# Nanobody mutations at the surface of a viral cyclin domain

The target is a cyclin N-terminal domain-containing protein from a viral metagenome.

Target sequence, possibly one domain of the protein: MAYSSVTKFIDYINSISVNEKIIINASNSRVKSLICMHKPQISINDYLRRIFKSEIIDVQNYDAIILHTVNLLHYLKTKGIYLNPYSSHRILSTLIMLSSKIIEEYPHSNWYWSLLCGVSLQDINIMERSMMHLLEHNLHIVISQKQALNIYKSIY

Starting nanobody, numbered sequentially along the chain: QVQLQESGGGLVQAGGSLRLSCAASERLFNLLLMGWFRQGPGKEREFAAAISVFSPETYYADSVKGRFTISRDNDKNTVYLQMNSLKPDDTAVYYCAARTRPRSDQADEVEEYNYWGQGTQVTVSS

A model of the two together, with the target as the first chain:
Amino acid sequence: MAYSSVTKFIDYINSISVNEKIIINASNSRVKSLICMHKPQISINDYLRRIFKSEIIDVQNYDAIILHTVNLLHYLKTKGIYLNPYSSHRILSTLIMLSSKIIEEYPHSNWYWSLLCGVSLQDINIMERSMMHLLEHNLHIVISQKQALNIYKSIY
Amino acid sequence: QVQLQESGGGLVQAGGSLRLSCAASERLFNLLLMGWFRQGPGKEREFAAAISVFSPETYYADSVKGRFTISRDNDKNTVYLQMNSLKPDDTAVYYCAARTRPRSDQADEVEEYNYWGQGTQVTVSS
Repeated sequence: MAYSSVTKFIDYINSISVNEKIIINASNSRVKSLICMHKPQISINDYLRRIFKSEIIDVQNYDAIILHTVNLLHYLKTKGIYLNPYSSHRILSTLIMLSSKIIEEYPHSNWYWSLLCGVSLQDINIMERSMMHLLEHNLHIVISQKQALNIYKSIY
Repeated sequence: QVQLQESGGGLVQAGGSLRLSCAASERLFNLLLMGWFRQGPGKEREFAAAISVFSPETYYADSVKGRFTISRDNDKNTVYLQMNSLKPDDTAVYYCAARTRPRSDQADEVEEYNYWGQGTQVTVSS
């Protein structure tokens, strides 16, 4: 079930998120756009549910997008970039957006993503460019069939 | 199912002000924009203003910029249109509208709005 996959994804995200005291180096302009100045009022659980319930992503692609997102997140961890209450919303929404653009046949615009994510179009564009830089402009760095299966097993 | 209920229309002299309200019957997680369209006598429905549900972003038709202000109260699921410096050309039925998924990147595309109120008459006398 598609909602089962989203629930498992949320549980995984909570299992790997770090406490509030770990602050990513905000002097790096590429990271700064991915950190909220204040803790978002919406929980990451509800935020992820909003994204998936919005139908911006085809239900048939949920598992593929989730696995791709987690794979990119693993790569960011090797670069010292972690999820915490100040970074999780922007990092995850940007990774999910980029994953959808690779996987969906007809991906939605950055404007749609900005409305859904609750940020300006300018911010979503900056977040996208910053994330692409952090990923070294290679959304395929960590997506191999073998790696995707290993990540799938760790979530499911 | 979302139902939109407008209020606040009426008759006003040129130069006056009115405030329209639009209440949504329930919170929908996939509503992205709420706003106002208007239809004057013998004219097609045209965009006036919209506001993002999840961010403070606002959008205005050029004809109303500086005179109209859109705002929202998320606790009440309500959007407001403050209309100042009203002109006879502002006379129209004002429709609250909401959209869930933009196929275009423009807030003013009437065909993209899939929830509509019944409309409230605003009449601006000379």

All structures and outcomes here are computed predictions, and none has been measured in the laboratory.

## CDR1 and CDR3 beside the target's Trp111

The first candidate carries Phe29Met and Leu33Val in CDR1 and Thr100Ser in CDR3, and is expected to reduce affinity relative to the starting design. Val33 still rests against the target's Trp111 and Leu115, as the leucine does. However, positions 29 and 100 lose their light contacts with the target's Arg50 and Tyr112, and the binder's Asp105 leaves Trp111. These small losses may add up.

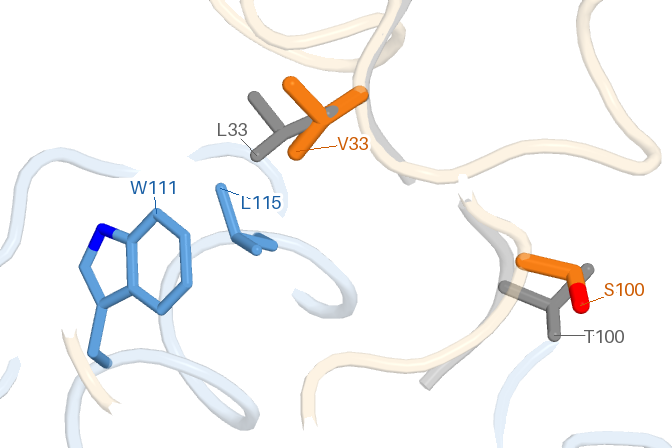
Leu33Val and Thr100Ser near the target's Trp111 and Leu115, with old side chains in gray, new ones in orange and target residues in blue. In every panel, a dashed line is a polar contact in that particular model; a bond that most other predictions lack is treated as absent in the text.

Combining Ser52Leu in CDR2 with Thr100Phe and Pro102Ile in CDR3 is expected to reduce affinity sharply. In the starting design, Pro102 lies against the target's Trp111 and Tyr112, while Ser52 and Thr100 only graze Leu115 and Tyr112, respectively. The candidate has no reliable placement on the target. Proline restricts the backbone, so replacing it may loosen CDR3, although the two enlarged side chains could also be responsible.

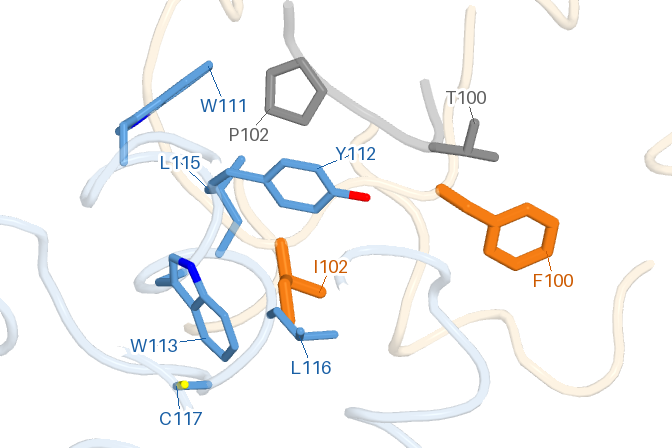
Pro102Ile and Thr100Phe laid onto the earlier design's pose, near the target's Trp111, Tyr112 and Leu115.

## CDR2 along the target's Arg50, Leu115 and Leu116

With Ser52Gln and Glu57Val, affinity is expected to fall. The longer Gln52 makes fuller contact with the target's Leu115, and Val57 keeps the glutamate's contact with the target's Ser120. Elsewhere, the binder's Tyr59 and Ala107 stop packing against the target's Trp111, which may outweigh the local gain.

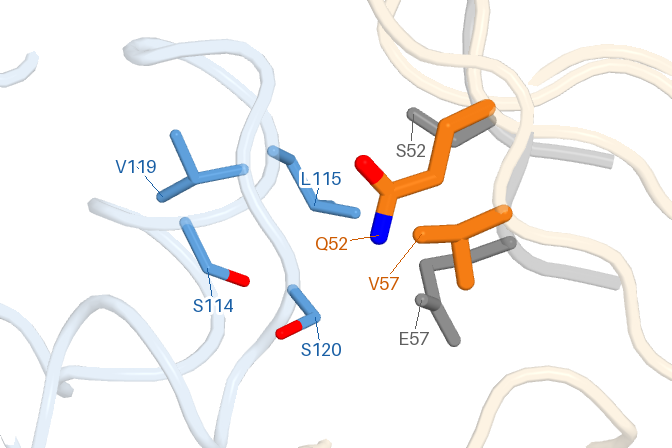
Ser52Gln and Glu57Val beside the target's Leu115 and Ser120.

A large loss of affinity is predicted for Phe54Met with Tyr59Lys. This pair removes two aromatic rings: Phe54 lies against the target's Arg50 and Leu116, and Tyr59 both packs against and hydrogen-bonds to its Trp111. Flexible chains may be poor substitutes for these flat surfaces, but with no dependable model of the complex, the two effects cannot be separated.

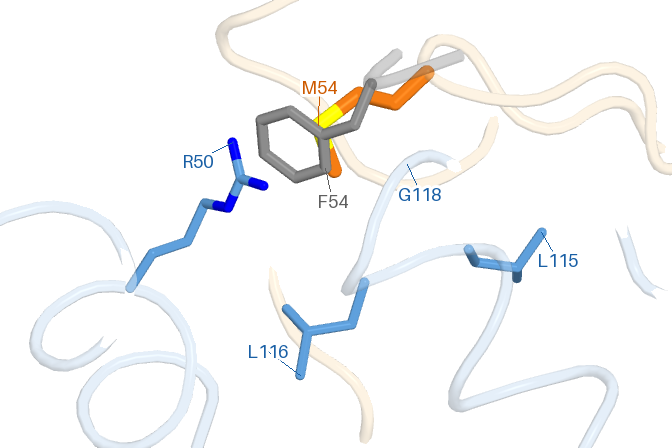
Phe54Met near the target's Arg50 and Leu116.

Phe54Tyr, paired with Ser104Thr in CDR3, is expected to leave affinity about the same. Tyr54 keeps the contact with the target's Arg50, though not with Leu116, and Thr104 brushes the target's Trp111 just as the serine does. Both mutations preserve the character of the side chain and appear to be tolerated. The starting sequence remains the best design so far.

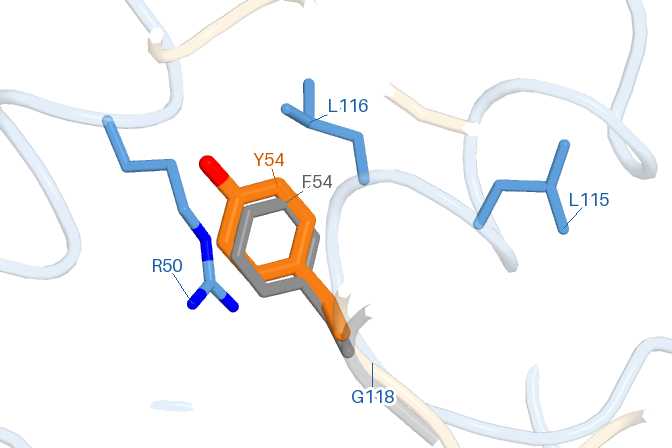
Phe54Tyr beside the target's Arg50, Leu115 and Leu116.

## The Leu115 patch and the Trp111 edge

The next candidate, Ser52Arg with Asp105Lys, is expected to bind far more weakly. In the starting design, Asp105 hydrogen-bonds to the target's Ser109 and lies against Trp111. Lysine reverses its charge and cannot accept a hydrogen bond, while Arg52 introduces a bulky charged group near the target's nonpolar Leu115. Either could explain why no convincing complex emerges.

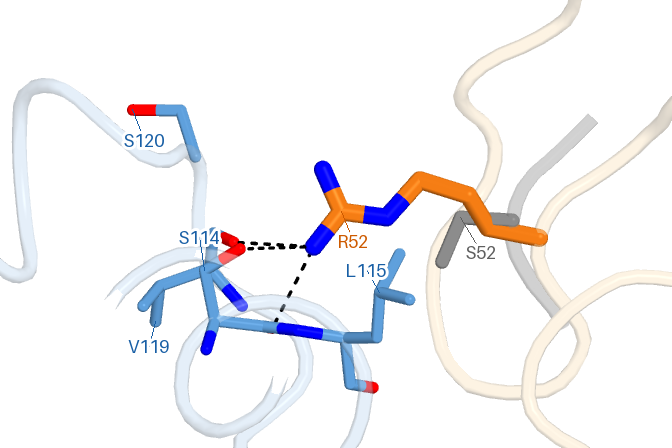
Ser52Arg near the target's Ser114, Leu115 and Val119.

Leu32Lys and Ser104Lys together are also expected to reduce affinity greatly. The binder's Leu32 sits against the target's Tyr112, Leu115 and Leu116, whereas Ser104 has only a glancing contact with Trp111. The candidate's position is uncertain, but burying a charge in the hydrophobic patch around Leu32 would probably be costly.

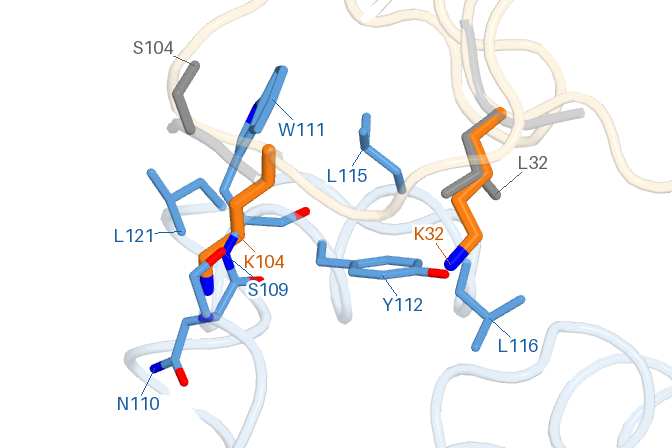
Leu32Lys and Ser104Lys laid onto the earlier design's pose, near the target's Trp111, Tyr112, Leu115 and Leu116.

For Ser52Glu, Phe54Tyr and Asp105Asn, the prediction is a steep drop in affinity, with no trustworthy binding arrangement. Tyr54 is tolerated in an earlier candidate, so suspicion falls on the other two mutations. Glu52 brings a charge toward the target's Leu115, and Asn105 removes one from the group that bonds to the target's Ser109.

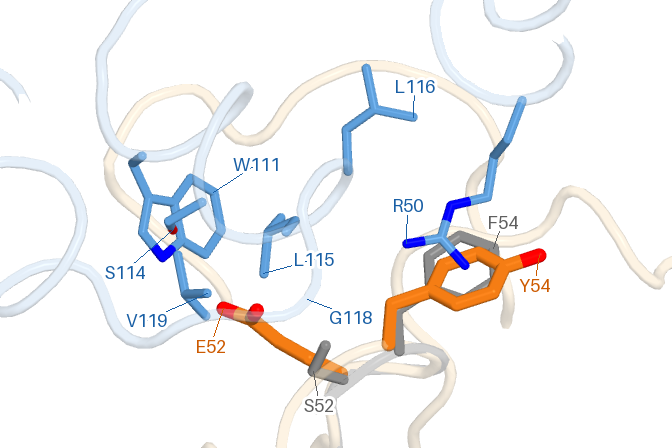
Phe54Tyr and Ser52Glu laid onto the earlier design's pose, near the target's Arg50, Leu115 and Leu116.

## CDR2 and CDR3 across the target's helices

Pairing Phe54Tyr with Arg101Lys is expected to enhance affinity. Here Tyr54 keeps both of the phenylalanine's partners, the target's Arg50 and Leu116. Lys101 retains the arginine's contact with the target's Tyr112 and adds a salt bridge to Glu55, in a target loop. That charge pair is a plausible source of the gain, although Lys101 is not tested alone. Both mutations are carried forward in the new best design so far.

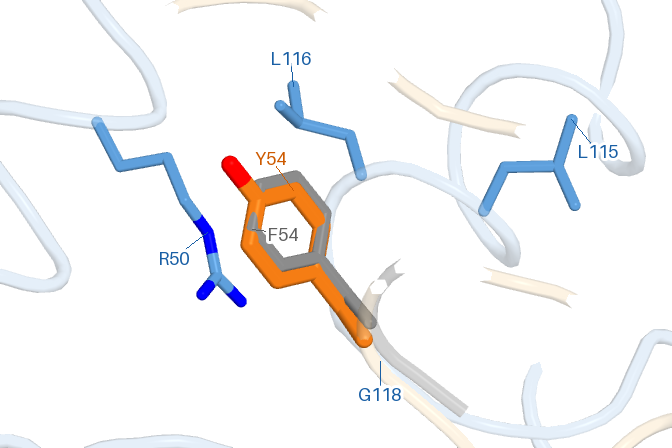
Phe54Tyr with the target's Arg50, Leu116 and Gly118.

Adding Ser52Gln, Arg99Leu and Gln106Thr to that design is expected to enhance affinity further. Gln52 turns the serine's light touch on the target's Leu115 into a packing contact. Leu99 gives up the arginine's contact with the target's Trp111, and position 106 still only skims that ring.

The interface also shifts elsewhere. The binder's Asn30 gains a hydrogen bond to the backbone of the target's Ser54, and the backbone of the binder's Ser104 gains one to Trp111. In exchange, the binder's Leu33 leaves Trp111, its Tyr59 loses the hydrogen bond to that residue, and its Glu57 leaves the target's Ser120. Since Gln52 also appears in a less favorable candidate, the benefit seems to depend on the combination. All three mutations are kept, making this the best design so far.

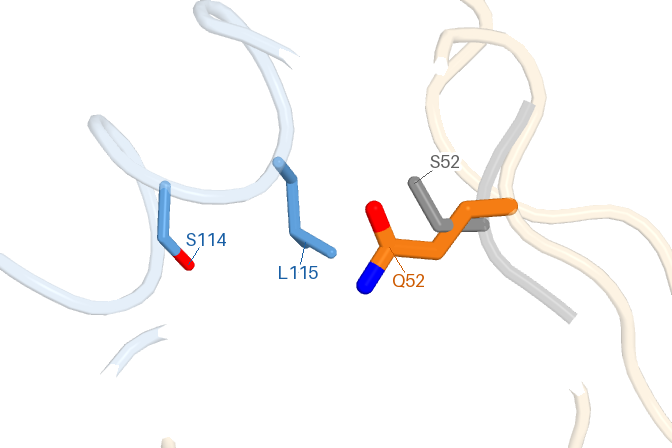
Ser52Gln beside the target's Ser114 and Leu115.

## CDR1 and CDR2 around the target's Leu116

On this background, Phe29Val, Tyr54Thr and Thr106Leu are expected to reduce affinity substantially. The small Thr54 only grazes the target's Arg50, Leu115 and Gly118, where the tyrosine packs against Arg50 and Leu116. Positions 29 and 106 remain marginal. The binder's Asn30 loses its hold on the target's Ser54, and its Leu33 leaves Leu115.

Polar contacts do appear, from the binder's Gln52, Lys101 and Asp105 to the target's Val119 backbone, Glu55 and Ser109, respectively. They apparently cannot make up for what is lost.

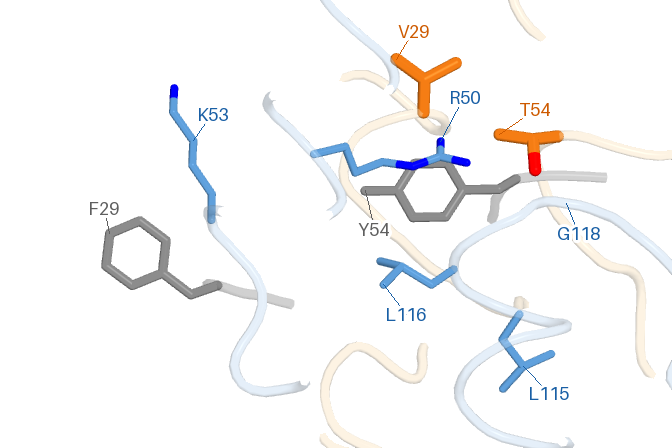
Tyr54Thr and Phe29Val near the target's Arg50, Lys53 and Leu116.

Much weaker binding is likewise expected from Asn30Tyr, Leu32Val and Thr106Leu. Tyr30 still touches the target's Ser54 but lacks the asparagine's hydrogen bond. Val32, one carbon shorter than leucine, reaches the target's Tyr112 and Leu115 but not Leu116, and the binder's Leu33 again leaves Leu115. Leu106 stays peripheral, and Lys101 gains a contact with Tyr112. The looser fit of CDR1 is a likely cause.

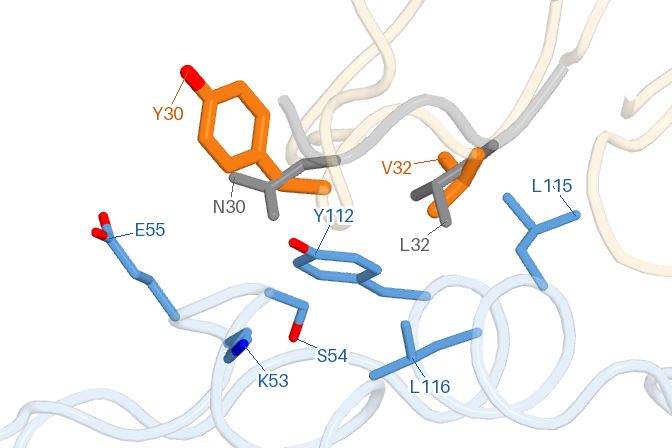
Leu32Val and Asn30Tyr near the target's Ser54, Tyr112, Leu115 and Leu116.

Leu32Asn, Leu33Asn and Tyr54Ser are expected to cut affinity severely. The three original side chains collectively cover the target's Tyr112, Leu115, Leu116 and Arg50. Their polar replacements offer little hydrophobic surface, which may be why the candidate finds no well-defined position.

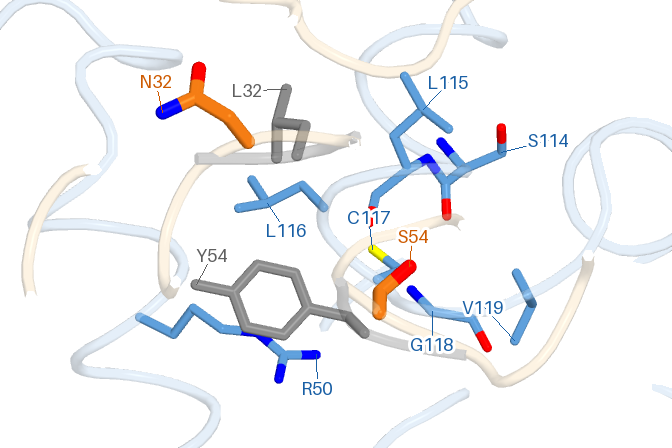
Tyr54Ser and Leu32Asn laid onto the earlier design's pose, near the target's Arg50, Leu115 and Leu116.

Changing the same positions with Leu32Phe, Leu33Asp and Tyr54Lys is expected to bring another large reduction in affinity. No reliable complex is obtained, so the reasons are conjecture. Phe32 may be too bulky for the leucine's site, Asp33 puts a charge by the target's Leu115, and Lys54 may be repelled by the target's Arg50.

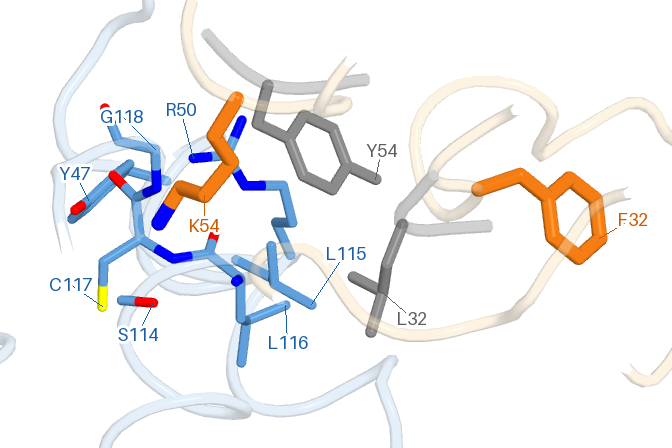
Tyr54Lys and Leu32Phe laid onto the earlier design's pose, near the target's Arg50, Leu115 and Leu116.

A candidate with Leu32Met, Tyr54Asn and Ala107Tyr is expected to have lower affinity than the best design so far. Met32 preserves the leucine's contacts with the target's Tyr112, Leu115 and Leu116. Asn54 stays against the target's Arg50 and hydrogen-bonds to it and to the Leu115 backbone, but no longer packs against Leu116. Tyr107 makes fuller contact with the target's Trp111 than alanine does, and the binder's Asp105 regains its bond to Ser109. However, the hydrogen bonds from the binder's Asn30 and Ser104 disappear, and these losses, with that of the ring at position 54, may outweigh the gains.

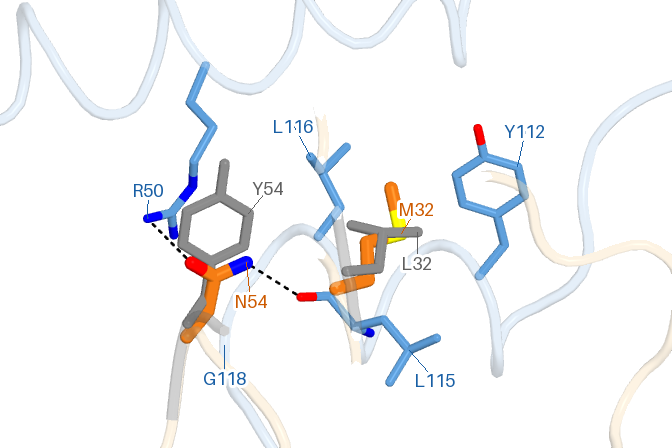
Tyr54Asn and Leu32Met beside the target's Arg50, Tyr112, Leu115 and Leu116.

## The interface as a whole

The best design overall carries Ser52Gln, Phe54Tyr, Arg99Leu, Arg101Lys and Gln106Thr. Its interface is predicted with confidence, and its affinity is expected to be far higher than that of the starting nanobody.

Final sequence: QVQLQESGGGLVQAGGSLRLSCAASERLFNLLLMGWFRQGPGKEREFAAAIQVYSPETYYADSVKGRFTISRDNDKNTVYLQMNSLKPDDTAVYYCAALTKPRSDTADEVEEYNYWGQGTQVTVSS

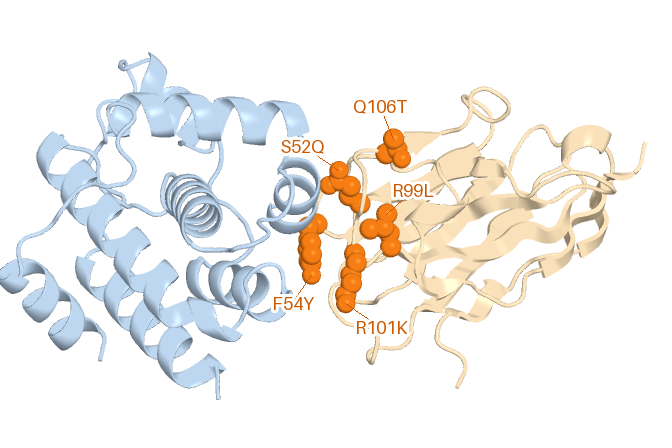
The whole final complex, with the target in pale blue, the binder in pale orange and the side chains that differ from the start as orange spheres.

The predictions favor a binder that covers the target's helical patch of Trp111, Tyr112, Leu115 and Leu116. Leucines at binder positions 32 and 33 suit its nonpolar surface, and an aromatic ring at 54 spans the target's Arg50 and Leu116. In the best design, Gln52 adds neutral bulk against Leu115, Pro102 rests on Tyr112, Asp105 lies against Trp111, and the binder's Ser55 meets the target's Gly118.

Around this core, the favored hydrogen bonds run from the binder's Asn30 to the target's Ser54 backbone and from the binder's Ser104 backbone to Trp111. Lys101 is retained, but its salt bridge is absent from the final model and does not appear essential.

The predictions argue against charges at binder positions 32, 33 and 52, against shortening the leucines, and against giving up the ring at 54, Pro102 or Asp105. Because the mutations come in groups, these preferences are inferences. Across the candidates, extra polar contacts do not appear to compensate for poorer packing around the target's Leu115 and Leu116.